Mutating a minibinder against a thioesterase domain-containing protein

The target is a thioesterase domain-containing protein from Weeksellaceae, possibly a single domain of it.

Target sequence: MKTDDFLAKLNESNHNTVMKTLGIRYIEFTGDTLTAEMEVTPKTHQPMGLLHGGVNAVLAETVGSYLSILQFKKEDKKSAVGINIQVNHMRAVRSGKVFATARFLRKGSSLHFMEIIIKNETGHITAQATMTNKIIDVK

Starting binder sequence: GPARIERAFEPAWLEGIGDYFVFHVTDSRGRRFTAILDIEEEEEATPETVRRLAREAAERDEALTEEVFAETMAALAR

Modelled complex:
């Protein structure tokens, strides 16, 4: 029942996914924010040895989507799917960790509007994303 | 001052985790933290289980245990 146990269960869902391949790991959930970390290594580099902008987009979408999914009760029979993402790549990263935190700009009944801020180890913003999630029915 | 729940979120559920409840808490020393109480899919959400888990989530302050328990039981009833 500790927060660490909850996060461990979230991270177990990454088995056999691109999140596991890229080393994306959830490190904090507050109810209305979700934070993941990722190491910047050759796996995540573009040809010049910098964190690939597309990997920023994967990281941002990962935390933004899961934060929405974490909001529903079982009886709601709902989930969320991303329908749009925009990413501003603001600072290059060669190594170390980045941290992506998702939050709601607006938590509507049909759409969730998200902002994701990615920071480096010294707390500087390296990317900013916005995302729209559509709330869907599941069985 | 006394410990308190600053915010209680709507209960939620995820396959593989079960039902969970999130509280923002200030303990008696003024430290702020997030308490997460999850009921595993193998366990039943009985009053006894919820009491135990609420105590574990709020173990930093005994007065807070009763508040977390009351909020959790109210959320389960909804």
């Amino acid at each position: 029942m500790k927060t660490d146990d909850f996060l461990a269960k979230l991270n177990e869902s990454n088995h056999n996914t691109v999140m596991k391949t890229l080393g994306i790991r959830y490190i904090e959930f507050t109810g209305d924010t979700l934070t993941a970390e990722m190491e910047v290594t050759p796996k995540t580099h573009q040809p010049m040895g910098l964190l690939h902008g597309g990997v920023n987009a994967v990281l941002a979408e990962t935390v933004g989507s899961y934060l929405s999914i974490l909001q529903f009760k079982k009886e709601d029979k709902k989930s969320a799917v991303g329908i749009n993402i925009q990413v501003n790549h603001m600072r290059a990263v060669r190594s170390g960790k980045v941290f992506a935190t998702a939050r709601f700009l607006r938590k509507g009944s049909s759409l969730h509007f998200m902002e994701i801020i990615i920071k480096n180890e010294t707390g500087h913003i390296t990317a900013q994303a916005t995302m729209t999630n559509k709330i869907i029915d599941v069985k | 001052g006394p410990a308190r729940i600053e915010r209680a979120f709507e209960p939620a559920w995820l396959e593989g985790i079960g039902d969970y409840f999130v509280f923002h808490v200030t303990d008696s020393r003024g430290r702020r933290f997030t308490a997460i109480l999850d009921i595993e899919e193998e366990e039943e959400a009985t009053p006894e289980t919820v009491r135990r888990l609420a105590r574990e989530a709020a173990e930093r302050d005994e007065a807070l245990t009763e508040e977390v328990f009351a909020e959790t039981m109210a959320a389960l009833a909804r």

All structures and binding effects described here are model predictions, so experiments might show something different.

The first design makes the mutation Tyr20Leu in the starting binder, which serves as the reference until another design outscores it. Tyr20, on the binder's third strand, rests against the target's Phe6, Phe29 and Leu70 and hydrogen bonds to the Leu70 backbone. The design scores far below the reference and is dropped. It cannot be placed reliably on the target, so there are no new contacts to inspect. Leucine is hydrophobic, but it probably cannot replace the reach, flat ring and hydroxyl of tyrosine.

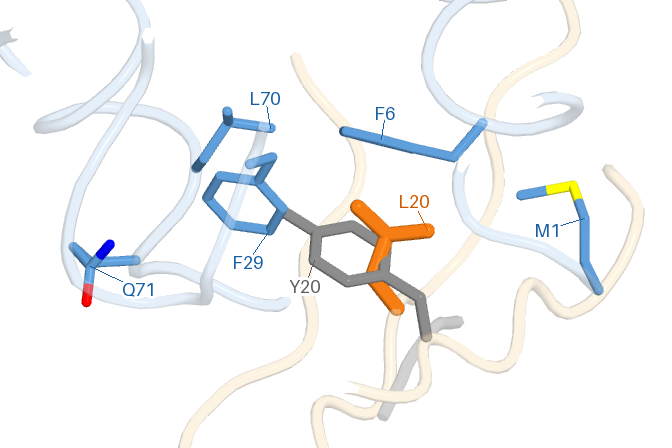
Tyr20Leu, with the old side chain in gray, the new one in orange, and target residues including Phe6, Phe29 and Leu70 in blue. Throughout, dashed lines are the polar contacts of just the one model drawn; a bond that most other predictions lack is treated as absent in the text.

Next comes Arg7Asn/Asp38Glu. Arg7, on the binder's first strand, forms a salt bridge with target Asp32. Asp38, on the fourth strand, touches target Met1 and forms a salt bridge with target Lys9. This pair scores far above the reference and takes its place, so both mutations carry forward. Asn7 makes no lasting contact with the target, while Glu38 keeps the salt bridge and lies against Lys9 instead of Met1. The bridge to Asp32 seems dispensable, and glutamate may suit a strand better than aspartate does, but neither mutation can be credited alone.

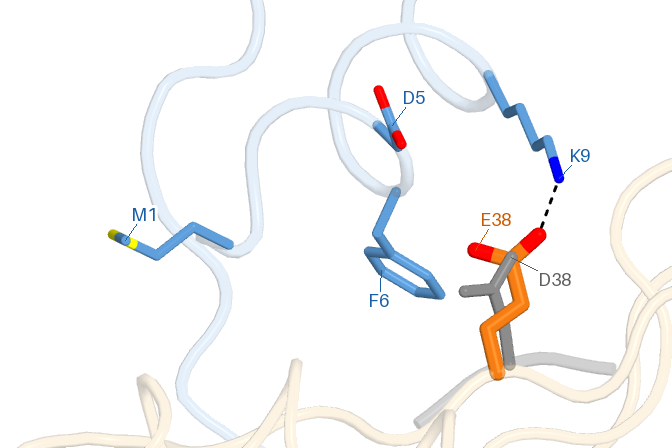
Asp38Glu beside target residues Met1, Asp5, Phe6 and Lys9.

Phe9Ser/Ile17Thr changes two hydrophobic binder residues. Phe9 sits in a loop and covers the target's Gly31 and Asp32, while Ile17, on the third strand, meets the target's Phe6 and Lys9. The result scores far below the reference, and its position on the target is uncertain. Both replacements are smaller and more polar, so lost nonpolar contact at either site could be responsible.

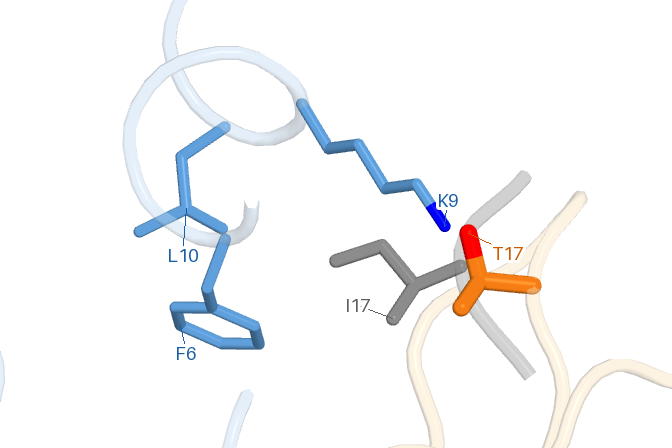
Ile17Thr with the target's Phe6, Lys9 and Leu10.

Tyr20Leu/Glu38Lys combines leucine at position 20 with a charge reversal. In the current reference, Tyr20 contacts target Phe6 and Leu70 and bonds to the Leu70 backbone, and Glu38 pairs with target Lys9. Scoring far below the reference, this design yields no dependable model of the complex. A lysine facing Lys9 may be repelled, but Tyr20Leu was already very damaging alone, so little can be concluded about Lys38.

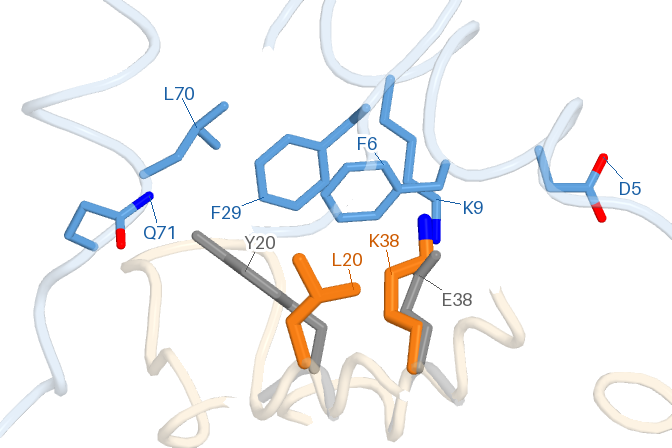
Tyr20Leu/Glu38Lys laid onto the earlier design's pose, near target Phe6, Lys9, Phe29 and Leu70.

Tyr20Phe/Glu40Asp removes the hydroxyl from the ring that bonds to target Leu70, and shortens binder Glu40, a loop residue that forms its own salt bridge with target Lys9. The design scores far below the reference. No bound arrangement is predicted with confidence. Since phenylalanine keeps the ring, the missing hydrogen bond is a plausible cause, although the shorter reach of Asp40 could also contribute.

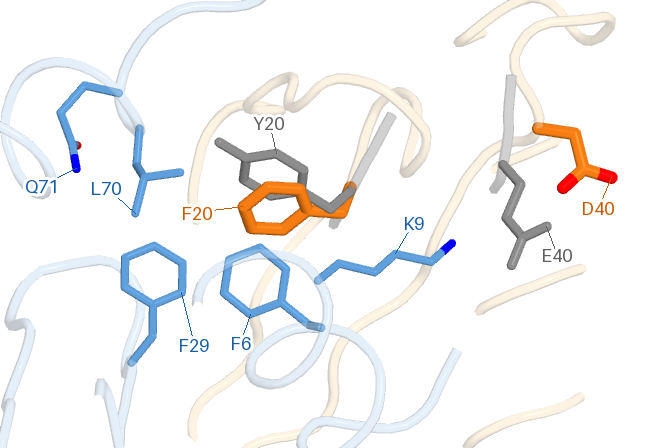
Tyr20Phe/Glu40Asp among target residues Phe6, Lys9, Phe29, Leu70 and Gln71.

Val22Glu alters a third-strand binder residue that sits against Gly31 in a target loop. It scores far below the reference, leaving the binder without a clear placement. Glycine has no side chain, so whatever lies against it comes close to the target's backbone. A compact valine probably suits that position better than a long glutamate, whose charge is costly to remove from water.

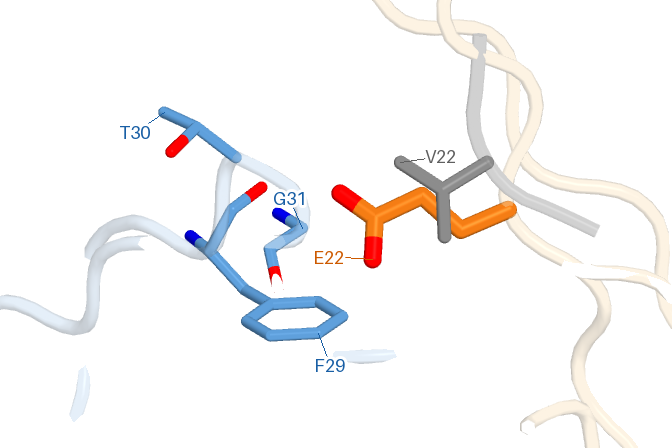
Val22Glu superimposed on the earlier design's pose, with target Phe29, Thr30 and Gly31.

In Ala12Ile/Glu40Gln, the first mutation enlarges a second-strand alanine that only grazes the target from Leu70 to Lys73. The second neutralizes the loop glutamate paired with target Lys9. Together they score far below the reference, and the predicted complex is too uncertain to interpret. Light contact need not mean spare room, and a branched isoleucine may crowd the target's backbone. The lost charge at position 40 is another possible cause.

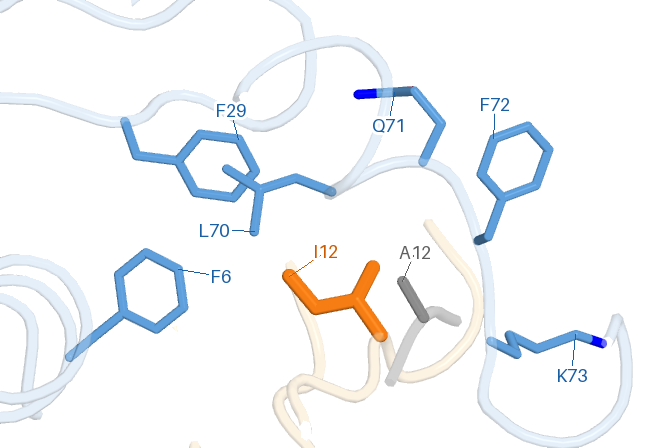
Ala12Ile next to the target stretch from Leu70 to Lys73, with Phe6 and Phe29 also drawn.

Trp13Tyr exchanges one aromatic residue for another on the binder's second strand. Trp13 forms a backbone-to-backbone hydrogen bond with target Phe72 and leans on target Lys73 and Lys74. With tyrosine, the design scores far below the reference and has no trustworthy docked position. Tyrosine has the same backbone groups, which suggests that the side chain matters. The broader tryptophan ring may cover the lysines' carbon chains more fully and help hold the backbone bond in place.

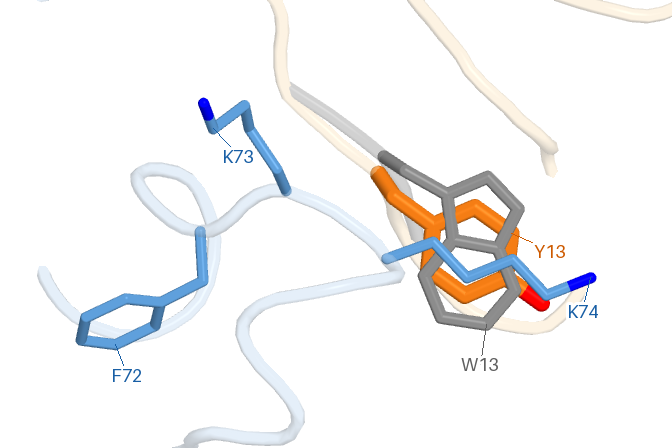
Trp13Tyr alongside target Phe72, Lys73 and Lys74.

Glu10Arg reverses the charge of a binder loop residue that makes only glancing contact with target Lys73. This design scores far below the reference, and how it would meet the target is unresolved. So slight a contact does not by itself explain so large a drop. Charges act at a distance, however, and arginine may turn an attraction to Lys73 into repulsion.

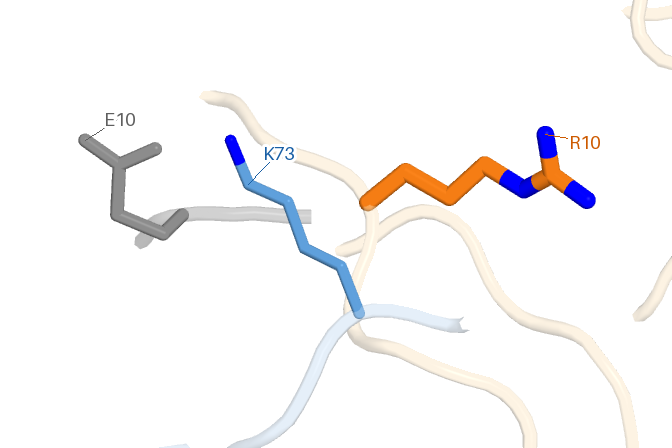
Glu10Arg laid onto the earlier design's pose, beside target Lys73.

Tyr20His/Glu38Asp puts a smaller, more polar ring where the binder's tyrosine meets target Phe6 and Leu70, and returns the glutamate paired with target Lys9 to aspartate. The combination scores far below the reference, with no reliable binding geometry. Histidine can form hydrogen bonds, but it probably cannot reach as far as the tyrosine hydroxyl. Restoring Asp38 may also undo some of the earlier gain.

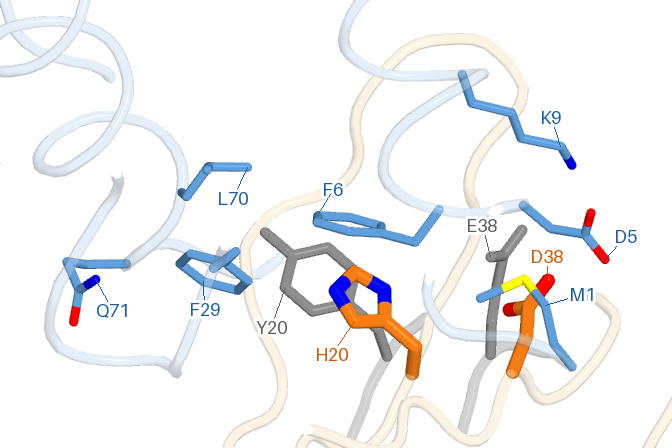
Tyr20His/Glu38Asp with target residues including Met1, Phe6, Lys9, Phe29 and Leu70.

Ile17Glu introduces an acid where the binder's isoleucine lies against Phe6 and Lys9 on a target helix. The mutant scores far below the reference and cannot be positioned with any certainty. Although glutamate could in principle pair with Lys9, this site appears to need a nonpolar surface against the phenylalanine ring and the lysine's carbon chain. That reading also fits the design containing Ile17Thr.

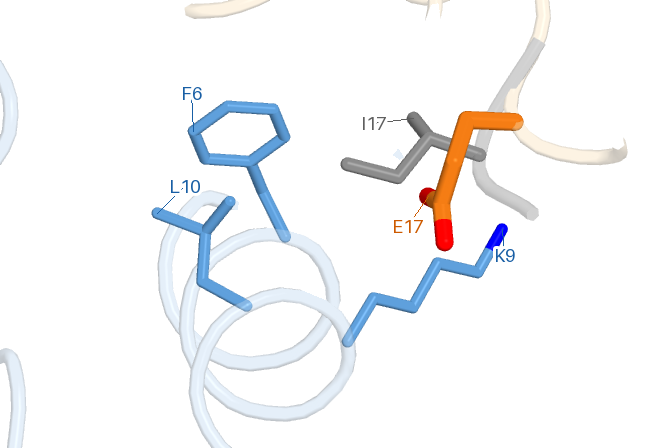
Ile17Glu facing the target's Phe6, Lys9 and Leu10.

Phe9Gln replaces the binder ring that covers target Gly31 and Asp32 with a flexible amide. It scores far below the reference. Here the new contacts can be read: Gln9 still touches Gly31, loses Asp32, and hydrogen bonds to the backbone of target Leu70. Elsewhere, binder Thr34 gains a backbone hydrogen bond to target Thr3. These bonds apparently do not make up for the ring, perhaps because polar groups must give up bonds to water in order to form them.

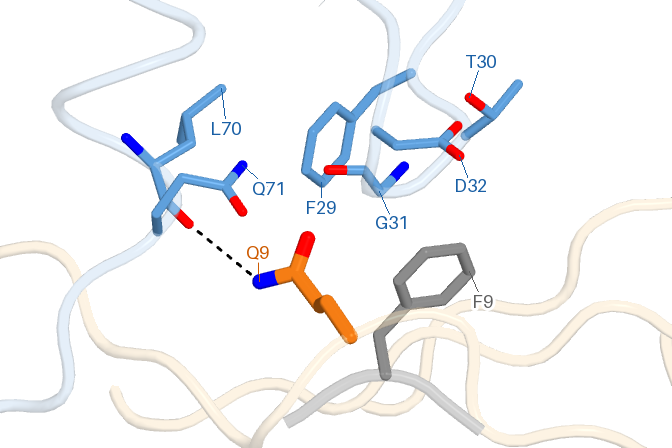
Phe9Gln near target residues Phe29 to Asp32, Leu70 and Gln71.

Tyr20Pro/Glu40Ala replaces the binder tyrosine that contacts target Phe6 and Leu70 and trims away the loop acid paired with target Lys9. The design scores far below the reference, and no convincing complex emerges. Proline lacks both the aromatic ring and the hydroxyl, and it tends to disrupt strands. It is the likelier cause, though the effect of Ala40 cannot be separated out.

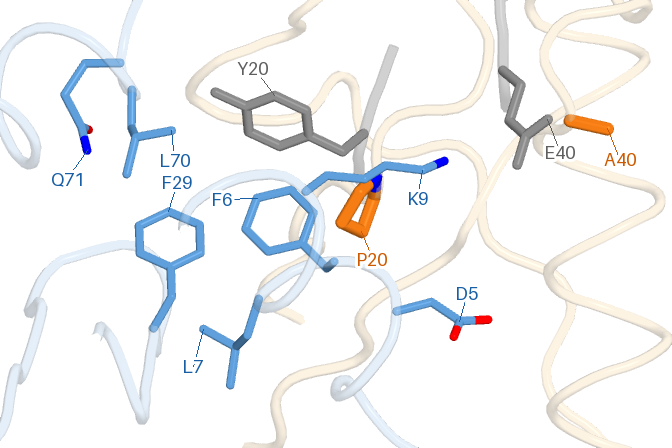
Tyr20Pro/Glu40Ala superimposed on the earlier design's pose, near target Phe6, Lys9, Phe29 and Leu70.

Glu38Val removes the charge from the fourth-strand binder residue that lies along target Lys9 and forms a salt bridge with it. This design scores above the reference and becomes the new one, carrying Asn7 and Val38 forward. Val38 contacts target Met1, and binder Glu40 now also rests against Met1 instead of pairing with Lys9. Valine favors strands and offers methionine a nonpolar partner, which may outweigh the lost salt bridge. A preference for strand-forming residues would also fit the earlier move from aspartate to glutamate.

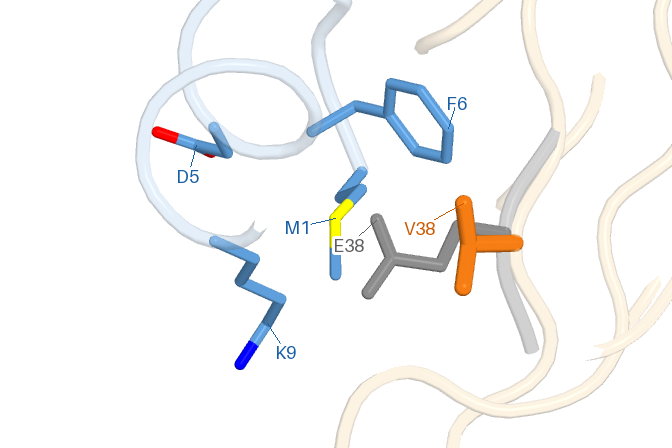
Glu38Val with target residues Met1, Asp5, Phe6 and Lys9.

Phe9Ser/Glu40Val changes two binder loop residues, the phenylalanine over target Gly31 and Asp32 and the glutamate now touching target Met1. The pair scores far below the new reference, and its placement is in doubt. Every tested design lacking Phe9 has dropped sharply, so the missing ring is a reasonable suspect. Whether valine suits position 40 remains unknown.

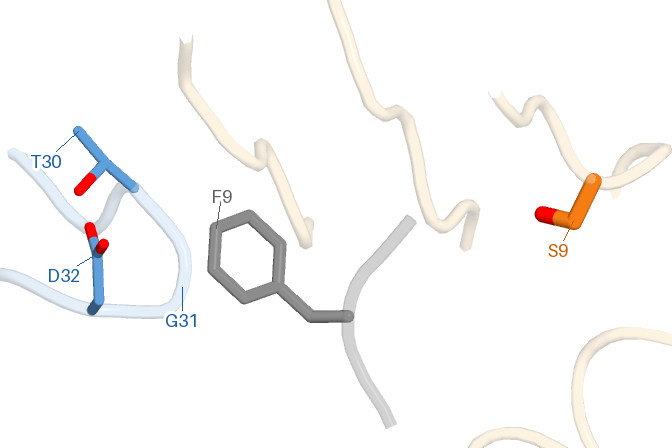
Phe9Ser laid onto the earlier design's pose, with target Thr30, Gly31 and Asp32.

Trp13Gln puts an amide side chain at the binder position that bonds to the backbone of target Phe72 and lies against target Lys73 and Lys74. The design scores far below the reference, without a well-defined bound position. As with tyrosine at this site, the likely problem is the loss of tryptophan's large, flat surface.

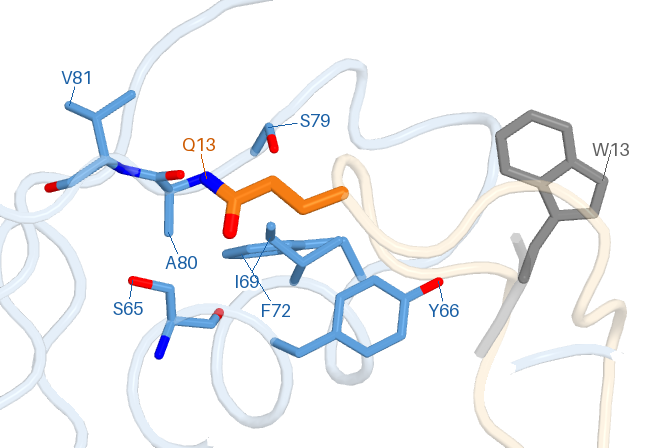
Trp13Gln superimposed on the earlier design's pose, with target residues including Tyr66, Ile69 and Phe72.

The best design overall is the one produced by Glu38Val. It differs from the starting binder by Arg7Asn/Asp38Val, scores far above it, and has a confidently predicted interface.

Final binder sequence: GPARIENAFEPAWLEGIGDYFVFHVTDSRGRRFTAILVIEEEEEATPETVRRLAREAAERDEALTEEVFAETMAALAR

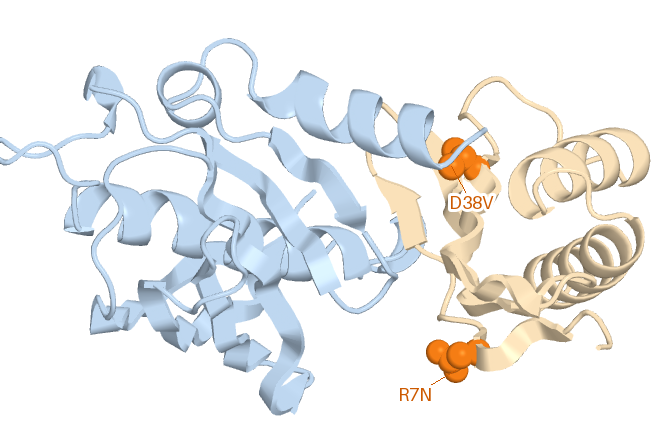
The whole final complex, with the target in pale blue, the binder in pale orange, and the changed side chains Asn7 and Val38 as orange spheres.

Against this target, the predictions favor a binder built around aromatic and nonpolar contacts. Position 20 is best served by tyrosine, which meets the target's Phe6, Phe29 and Leu70 and hydrogen bonds to the Leu70 backbone. Position 13 favors tryptophan against target Lys73 and Lys74, with its backbone bonded to Phe72. The target loop around Gly31 suits phenylalanine at binder position 9 and a compact valine at 22, while the target's Phe6 and Lys9 suit a hydrophobic isoleucine at 17. Binder His24 and Thr34 contact target Thr30, and binder Ile36 contacts target Thr3 and Phe6, but alternatives there are untested.

Around these contacts, the predictions prefer valine to glutamate at binder position 38, beside target Met1. They also favor keeping the acid at position 10, which forms a salt bridge with target Lys73 in the final model, whereas position 7 seems to need no salt bridge. Keeping Ala12 and Glu40 is prudent, although neither was mutated alone. For predicted binding, the changes to avoid are shrinking the aromatic residues, placing an acid at 17 or 22, and reversing the charge at 10.